# Design review: a nanobody against a DUF739 family protein

The surface covered by this nanobody ran along a helix near the target's N terminus, through a short loop and onto the start of the next helix. It offered a strip of nonpolar side chains bordered by charged and polar ones. The target was a DUF739 family protein from Erysipelotrichaceae, possibly a single domain of it.

Target sequence: MTDTLKFKALIVEKQSSQLKLAKMLGMSLQTLSLKIHNKREFKVGEIAKIQEIYGISNERRDEIFFAKNVQK

Starting nanobody: QVQLQESGGGLVQAGGSLRLSCAASGNTSGIDFMGWYRQAPGKEREFVAGIDSRGTEYADSVKGRFTISRDNAKNTVYLQMNSLKPEDTAVYYCAALAPDEEYPYWGQGTQVTVSS

This is the structural model for those sequences.
């Protein structure tokens, strides 16, 4: 489960955008939007690539992509 | 295409309050996230608070003290800062994210100084 607001905040922090990230992941902007908003799941390989692209820690990765509920 | 202008910064005593504003102008229809970031001297810029159509998010260090809100009619985002501490001293930046743009938009920043 992805924390949508934490993800958007991270994208801004990294001077990036959904469009730029979608290109780097080889997916459409529409597909990335579905995944960010929990209408479609991120694959494990996609999460690993995002972590590598943005240089985030395992803890930050888990807070964003492995939230128990969307409340956090 | 989008310009962000922050206002409301200044000098305040510890325990005091300030309200920051960020007015967005230009072609604002594509913005889906707006947020506040801050940078103290010698430190990296850090997330403070963010808002989109679904809700709000806060950094742990400001939860319970700061409130973000948005007036969609004026394309303006506010940060109400209560119970200010000297460690809140920083330049506060407004940012906006449009998903189909290459980069986020940033304002010029507004200085907040909290004296003990």
């Amino acid at each position: 489960m992805t924390d949508t607001l934490k993800f958007k905040a991270l994208i801004v922090e990294k001077q990036s955008s959904q469009l730029k990230l979608a290109k780097m992941l080889g997916m459409s902007l529409q597909t990335l939007s579905l995944k960010i908003h929990n209408k479609r799941e991120f694959k494990v390989g996609e999460i690993a690539k995002i972590q590598e692209i943005y240089g985030i820690s395992n803890e930050r990765r888990d807070e964003i992509f492995f939230a128990k509920n969307v409340q956090k | 295409q989008v310009q962000l202008q922050e206002s409301g910064g200044g000098l305040v005593q510890a325990g005091g309050s300030l309200r920051l504003s960020c007015a967005a102008s230009g072609n604002t229809s594509g913005i889906d996230f707006m947020g506040w970031y801050r940078q103290a001297p010698g430190k990296e810029r850090e997330f403070v608070a963010g808002i989109d159509s679904r809700g709000t998010e806060y950094a742990d260090s400001v939860k319970g003290r700061f409130t973000i809100s948005r007036d969609n009619a004026k394309n303006t985002v506010y940060l109400q800062m209560n119970s200010l501490k000297p460690e809140d001293t920083a330049v506060y930046y407004c940012a906006a994210l449009a998903p189909d743009e290459e980069y986020p938009y940033w304002g010029q920043g507004t200085q907040v100084t909290v004296s003990s």

Every structure and binding effect described here was a model's prediction, presumably a reasonable guess, and none was measured. Residues are numbered sequentially along each chain, without an antibody numbering scheme.

In the starting model, the target's helix presented L5, K8, A9 and V12 to the binder's F33, while the binder's D32 and D52 formed salt bridges with that K8. Framework residues Y37, F47 and W106 also met the target, and CDR3 lay along its Q15–S17 loop. Each round edited the incumbent, the best binder so far, and was compared with it.

## Round 1: P99L

The binder's P99, in CDR3, rested against the target's Q18 and shared a backbone hydrogen bond with its L19. Leucine here was predicted to be tolerated, with no clear gain, so the starting design stayed. L99 lost the hydrogen bond and only grazed the target's Q18, L19 and L29, suggesting that proline's contacts were dispensable.

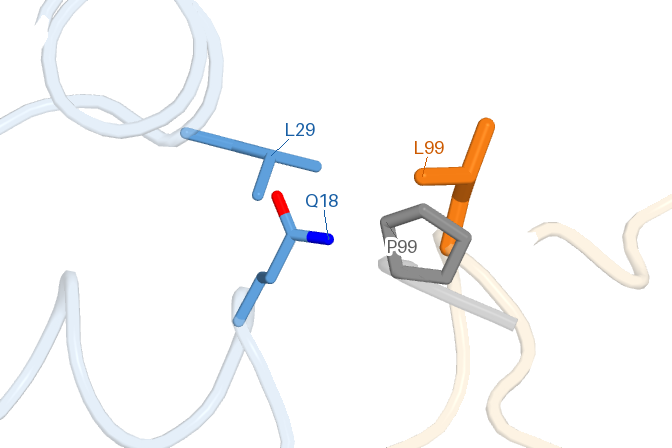
P99L beside the target's Q18 and L29, with the old side chain in gray, the new one in orange and target residues in blue. Throughout, dashed lines are the polar contacts of just the one model drawn; the text goes by what most predictions agree on, which may be fewer bonds.

## Round 2: F33L

F33, in CDR1, lay across the target's L5, K8, A9 and V12. The calculation strongly disfavored leucine, and the edit was dropped. Of those partners, L33 kept only K8. Leucine is also hydrophobic, but it probably lacked the reach and flat face needed to span neighboring turns of the helix.

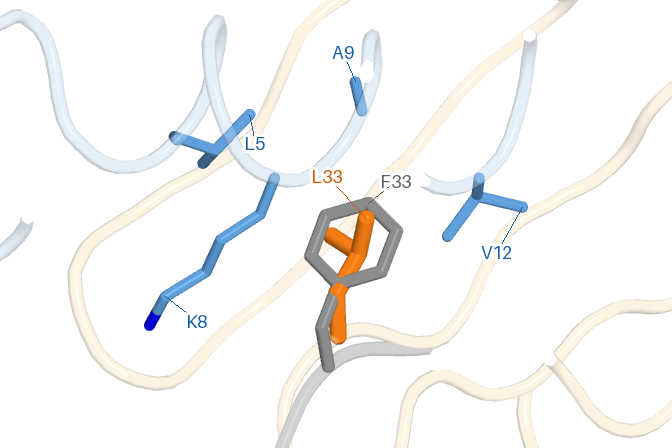
F33L with the target's L5, K8, A9 and V12.

## Round 3: D100Y

D100, in CDR3, made only glancing contact with the target's L19 and L29. Tyrosine was computed to be neutral and was not kept. Its ring settled against L29, while the binder's D32 gained packing with the target's K8 and a hydrogen bond to Q18. These additions apparently counted for little.

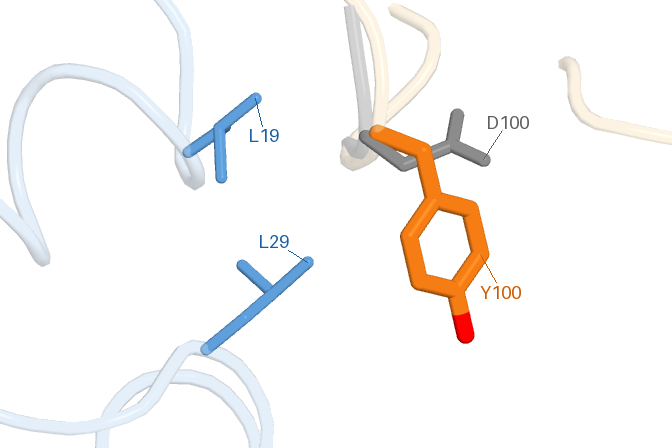
D100Y near the target's L19 and L29.

## Round 4: F33K

Lysine replaced the CDR1 ring that covered the target's L5, K8, A9 and V12. This was predicted to be severely damaging and was discarded. The model could no longer place the binder reliably. A likely reason was that lysine brought a positive charge onto a largely nonpolar patch, close to the target's own K8.

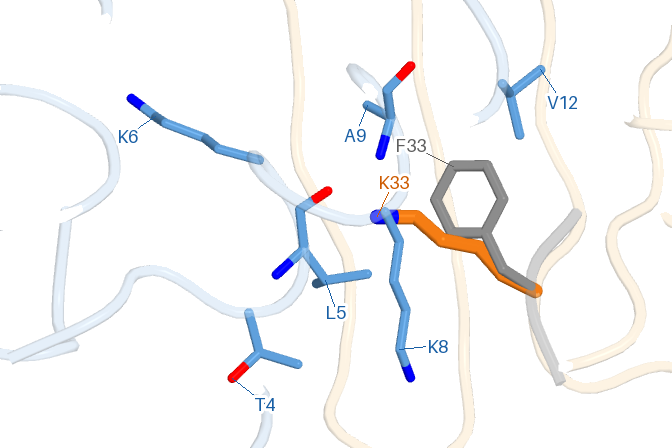
F33K laid onto the earlier design's pose, with the target's T4, L5, K6, K8, A9 and V12.

## Round 5: M34V

M34, in CDR1, had no consistent contact with the target. Valine was predicted to boost binding, and this variant became the incumbent. V34 also stayed off the target, although the binder's L97 gained contact with the target's Q18. Position 34 usually points into a nanobody's core, so valine may have adjusted how the loops sat, but the contacts did not establish a cause.

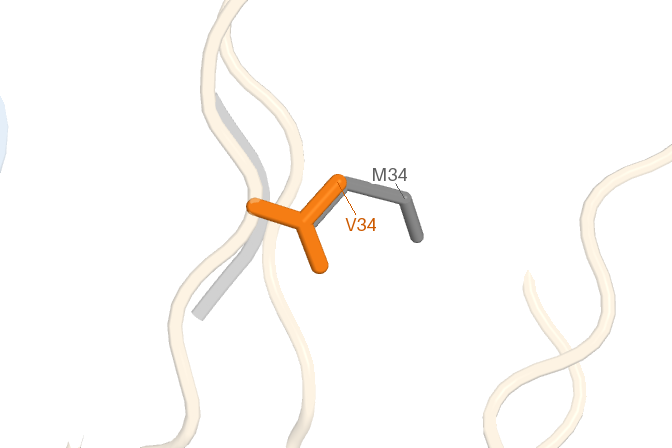
M34V, with no target residue close enough to be drawn.

## Round 6: E57I

E57, in CDR2, leaned on the target's L5 and K6, with its negative charge close to the target's D3. Isoleucine was computed to be favorable and was carried forward alongside M34V.

I57 kept the contacts with L5 and K6 and removed the like-charge pairing. Relief of that repulsion probably helped, as did offering a nonpolar surface to a leucine and the hydrocarbon stem of a lysine. Nearby, the binder's R54 gained a hydrogen bond to the target's H37, though it also came close to the positive K8.

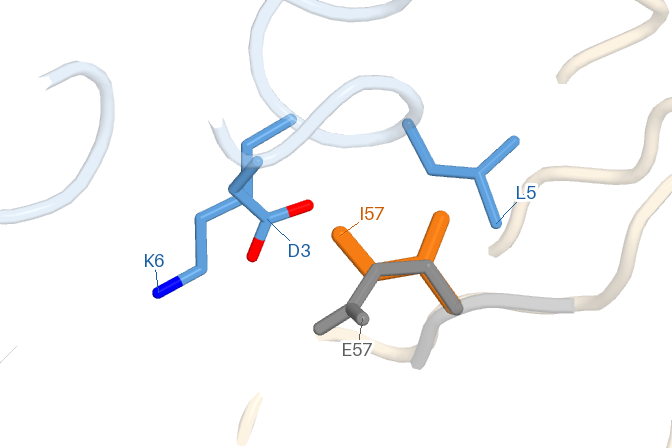
E57I with the target's D3, L5 and K6.

## Round 7: D32N/D100E/P104G

In CDR1, D32 lay against the target's K8 and formed a salt bridge with it. In CDR3, D100 skimmed the target's L19 and L29, and P104 sat against V12, Q15 and S16. Together the edits were predicted to diminish binding sharply, and none was kept.

N32 lost the salt bridge, G104 retained only a faint contact with S16, and E100 remained peripheral. The binder's R54 also lost its hydrogen bond to H37, and its L97 lost contact with Q18. The missing charge and the missing proline ring were both plausible causes, which this round could not separate.

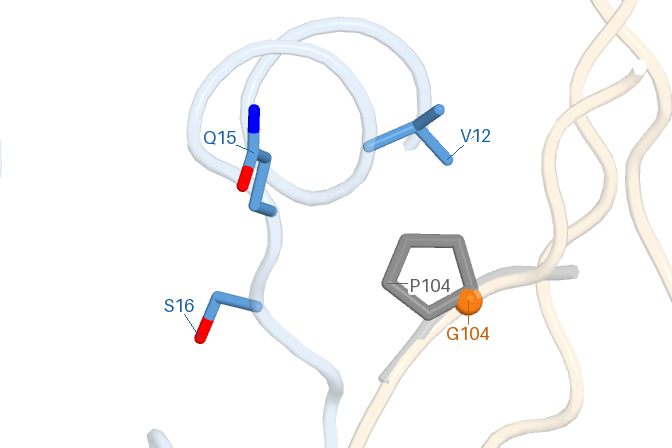
P104G with the target's V12, Q15 and S16.

## Round 8: I57V

The incumbent's I57 rested on the target's L5 and K6. The calculation neither favored nor disfavored valine, so isoleucine stayed. V57 reached the same partners, suggesting that a smaller nonpolar side chain sufficed. The binder's R54 lost both its hydrogen bond to the target's H37 and its proximity to K8, with no evident net effect.

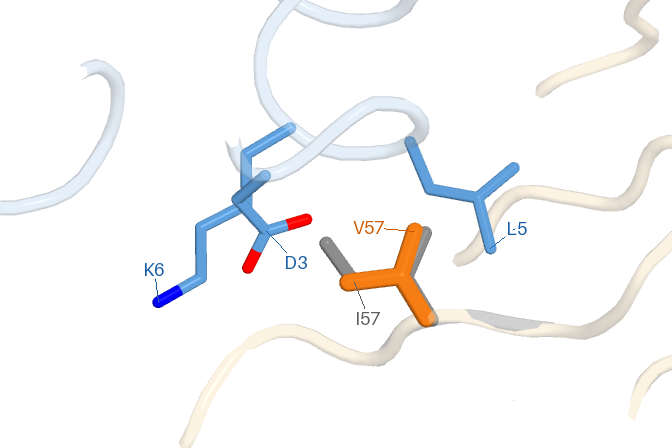
I57V with the target's D3, L5 and K6.

## Round 9: G55Y/P99T/P104K

G55, in CDR2, just brushed the target's L5. P99 met the target's Q18 and the backbone of L19, and P104 met V12, Q15 and S16. The combination was computed to be highly unfavorable and was dropped.

No dependable binding arrangement emerged. Tyrosine may have strained a turn suited to glycine, or lysine may have fitted poorly where proline had met V12. Position 99 had already accepted leucine, making it a weaker suspect, but no edit was isolated.

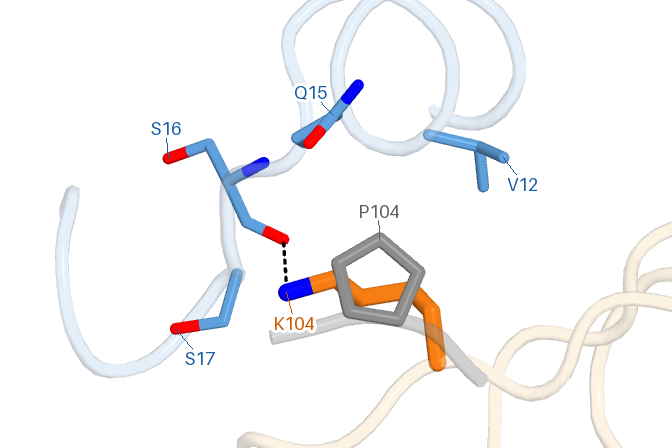
P104K with the target's V12, Q15, S16 and S17.

## Round 10: L97M/A98V/P99L

These edits were adjacent in CDR3. L97 touched the target's K8, I11, V12, S17 and Q18, A98 had no regular partner, and P99 contacted Q18 and the L19 backbone. The set was predicted to be advantageous, and all three edits joined the incumbent.

M97 kept leucine's partners, V98 stayed off the target, and L99 gave up the backbone hydrogen bond. Elsewhere, the binder's E102 gained packing against the target's L19 and K20, while D32 gained a hydrogen bond to Q18 and lost its packing against K8. Flexible methionine and a reshaped loop may have improved the fit. P99L alone had been neutral in an earlier background, but the gain could not be assigned to any one edit.

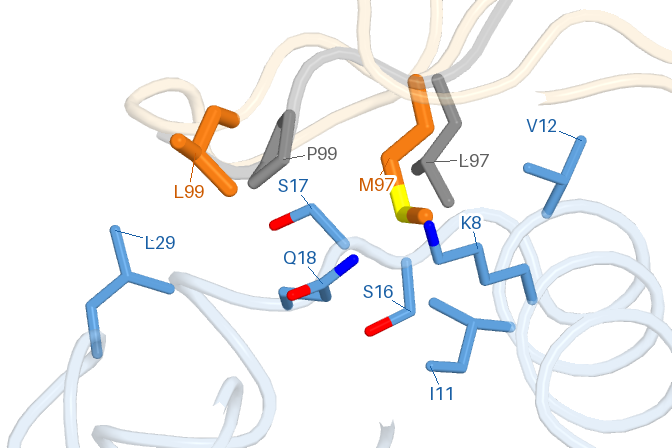
L97M and P99L with the target's K8, I11, V12, S16, S17, Q18 and L29.

## Round 11: I57L

I57 still lay against the target's L5 and K6. Leucine was predicted to leave binding about the same and was not adopted. L57 preserved both contacts. With isoleucine, valine and leucine performing alike, the site seemed to care more about an uncharged, nonpolar surface than about exact shape.

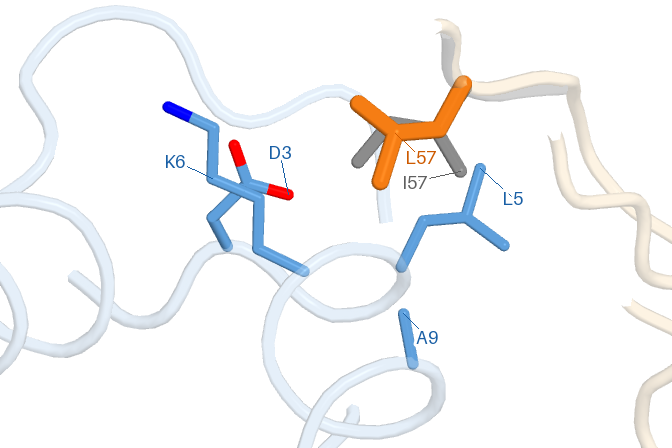
I57L with the target's D3, L5, K6 and A9.

## Round 12: F33P

Proline took the place of the binder's F33 over the target's L5, K8, A9 and V12. The edit was heavily disfavored by the calculation and was set aside. The position of the binder became uncertain. Proline's small ring probably could not cover the helix face, and its constrained backbone may also have distorted CDR1.

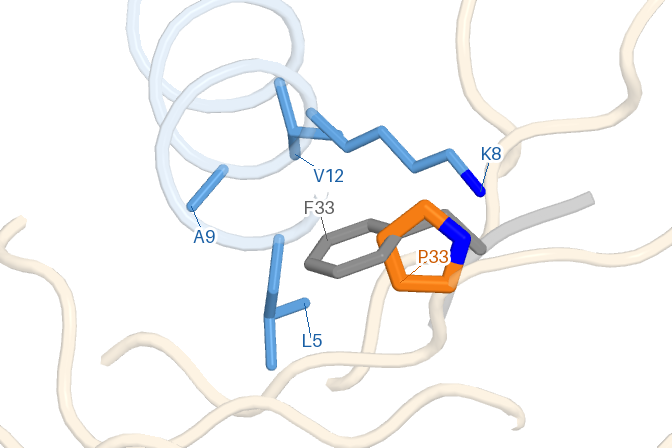
F33P with the target's L5, K8, A9 and V12.

## Round 13: L99Y

The binder's L99 lightly touched the target's Q18, L19 and L29. Tyrosine was predicted to be tolerated without improving matters, so leucine remained. Y99 lay against L29, and the binder's D32 gained a backbone hydrogen bond with the target's K8. As in round 3, reaching L29 with an aromatic ring brought no computed benefit.

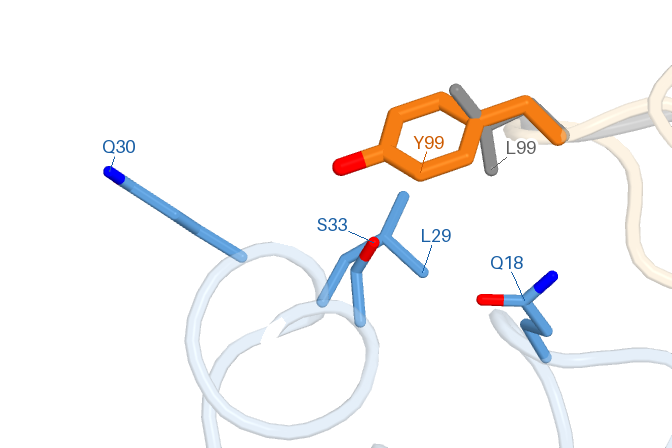
L99Y with the target's Q18, L29, Q30 and S33.

## Round 14: D100N

D100 sat at the edge of the interface, just within reach of the target's L19 and L29. Asparagine was computed to make no real difference, and the incumbent stood. N100 made the same faint contacts, so the negative charge here appeared to matter little.

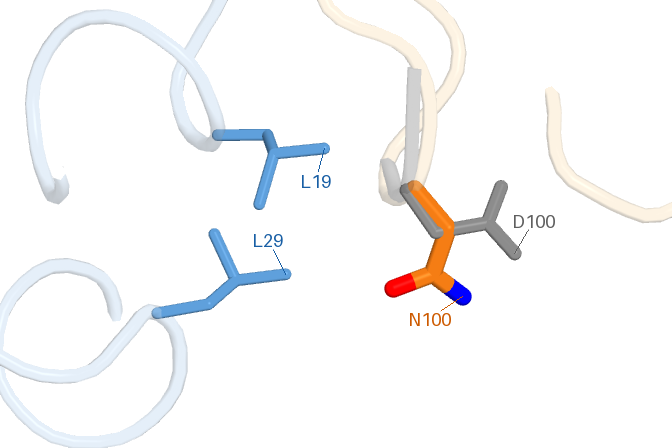
D100N near the target's L19 and L29.

## Round 15: I51Y/A95E/M97D

I51, in CDR2, grazed the target's L5, and A95, at the base of CDR3, grazed V12. M97 nestled among the target's K8, I11, V12, S17 and Q18. A large loss of binding was predicted, and the edits were rejected.

The model found no trustworthy placement for this variant. Two carboxylates near the target's I11 and V12 would probably be costly to strip of water, and a bulky tyrosine might have disturbed CDR2. Their separate contributions remained unknown.

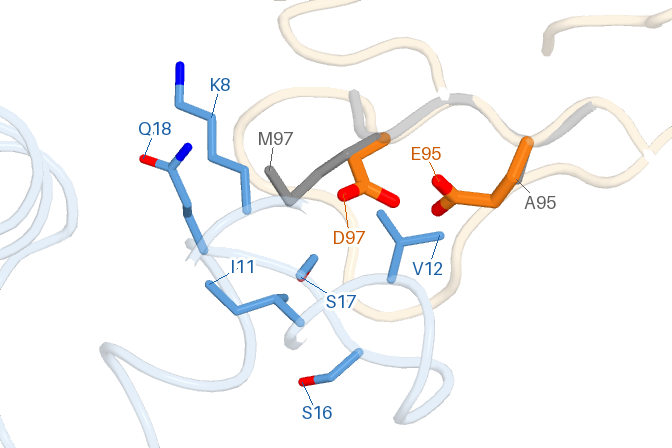
M97D and A95E laid onto the earlier design's pose, with the target's K8, I11, V12, S16, S17 and Q18.

## Round 16: F33L

F33L was tried again, now in an incumbent carrying five edits, where F33 still covered the target's L5, K8, A9 and V12. It was computed to be unfavorable, though less so than in round 2, and was not kept.

L33 reached K8 and A9 but missed L5 and V12. The binder's M97 also lost the target's I11, while D32 regained packing against K8. The other edits may have cushioned the change, but leucine again seemed too small for the patch.

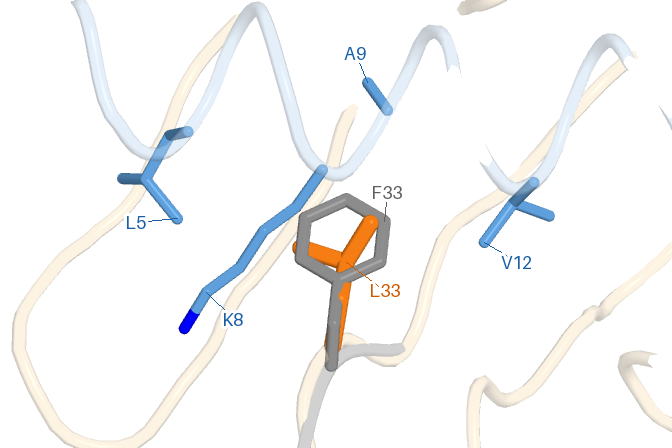
F33L in the later background, with the target's L5, K8, A9 and V12.

## Round 17: Y103K

Y103, in CDR3, leaned against the target's K20. The calculation was indifferent to lysine, and tyrosine stayed. K103 lost that contact and only skimmed the target's Q15, S16 and S17. The position was probably exposed enough for the new charge to remain in water.

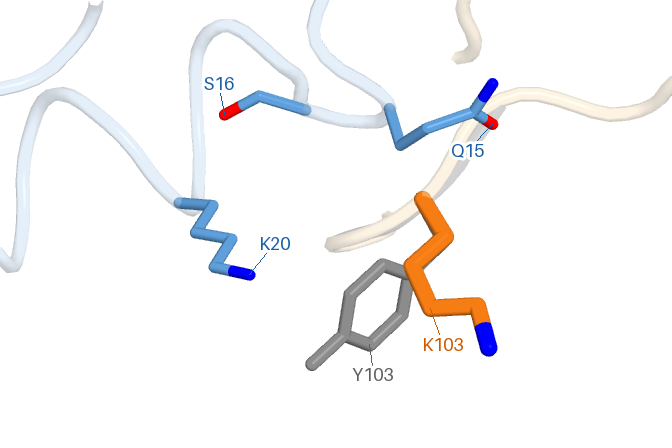
Y103K with the target's Q15, S16 and K20.

## Round 18: D32E/L99A/D100S

The binder's D32 formed a salt bridge with the target's K8 and a hydrogen bond with Q18. L99 and D100 lay loosely near the target's L19 and L29, with L99 also near Q18. This combination was predicted to diminish binding and was dropped.

E32 kept the bond to Q18 but exchanged the salt bridge for a backbone hydrogen bond. A99 restored packing with Q18 and the backbone bond to L19, and S100 stayed peripheral. The binder's E102 lost its contact with L19 and a salt bridge to the target's K23. The lost salt bridges offered a plausible explanation, although no single edit could be blamed.

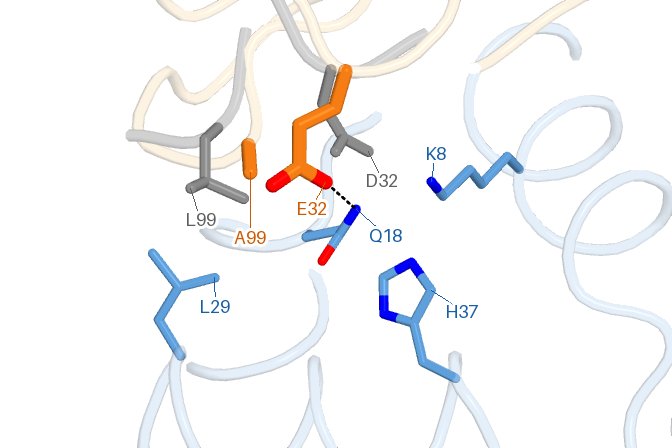
D32E and L99A with the target's K8, Q18, L29 and H37.

## Round 19: P104R

P104, late in CDR3, fitted against the target's V12, Q15 and S16. Arginine was predicted to be very damaging, and proline was retained.

R104 hydrogen-bonded to Q15, including its backbone, and still touched S16, but it lost V12. The binder's W106 lost both its packing and its hydrogen bond with Q15, and Y103 lost the target's K20. The new polar bonds apparently could not replace a compact, rigid residue that covered V12 and left room for W106. The glycine and lysine variants were consistent with this reading, though both carried other edits.

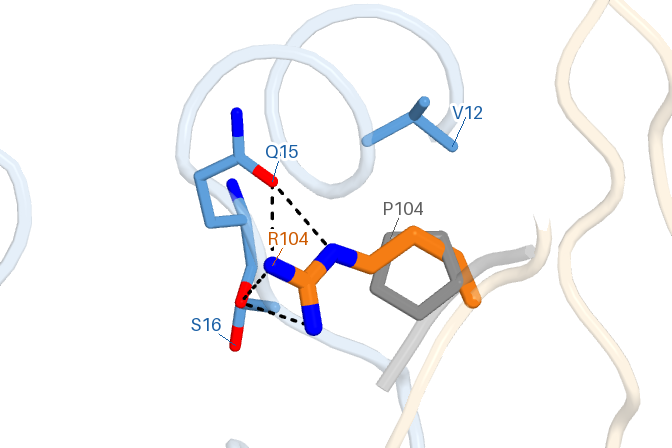
P104R with the target's V12, Q15 and S16.

## The final design

The best design overall came from round 10 and carried M34V/E57I/L97M/A98V/P99L. The calculation favored it by a wide margin over the start and modelled its interface with confidence.

Final nanobody: QVQLQESGGGLVQAGGSLRLSCAASGNTSGIDFVGWYRQAPGKEREFVAGIDSRGTIYADSVKGRFTISRDNAKNTVYLQMNSLKPEDTAVYYCAAMVLDEEYPYWGQGTQVTVSS

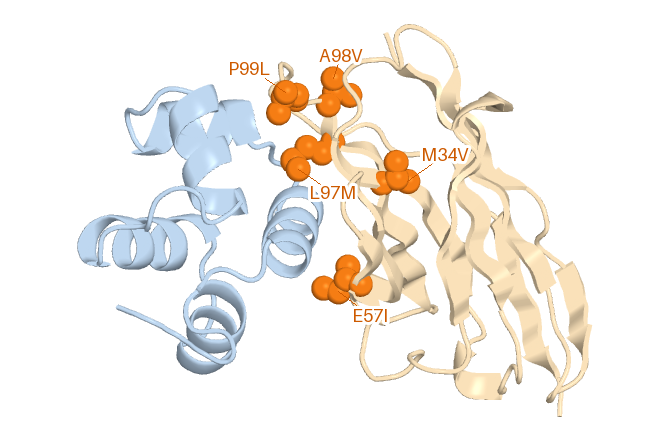
The final complex, with the target in pale blue, the binder in pale orange and side chains that differ from the start as orange spheres.

## What the predictions favored against this target

The predictions favored close nonpolar coverage of the target's helix from L5 to V12. The clearest needs were the broad ring of the binder's F33, which leucine, lysine and proline could not replace, and the compact P104 beside the target's V12 and Q15. Position 97 suited a hydrophobic side chain, leucine or methionine, against the target's I11 and V12. The framework's Y37, F47 and W106 completed this surface but were never edited.

Around that center, the predictions preferred isoleucine, valine or leucine at binder position 57 over an acid beside the target's D3. Valine at 34 helped without touching the target. The binder's D32 and D52 paired with the target's K8, and E102 with K23, although none was tested alone. Binder positions 99, 100 and 103 accepted varied side chains, and reaching for the target's L29 brought no predicted gain.

The changes to avoid, by these calculations, were shrinking F33, placing charges against the nonpolar strip around the target's V12, and trading the fit of P104 for extra hydrogen bonds.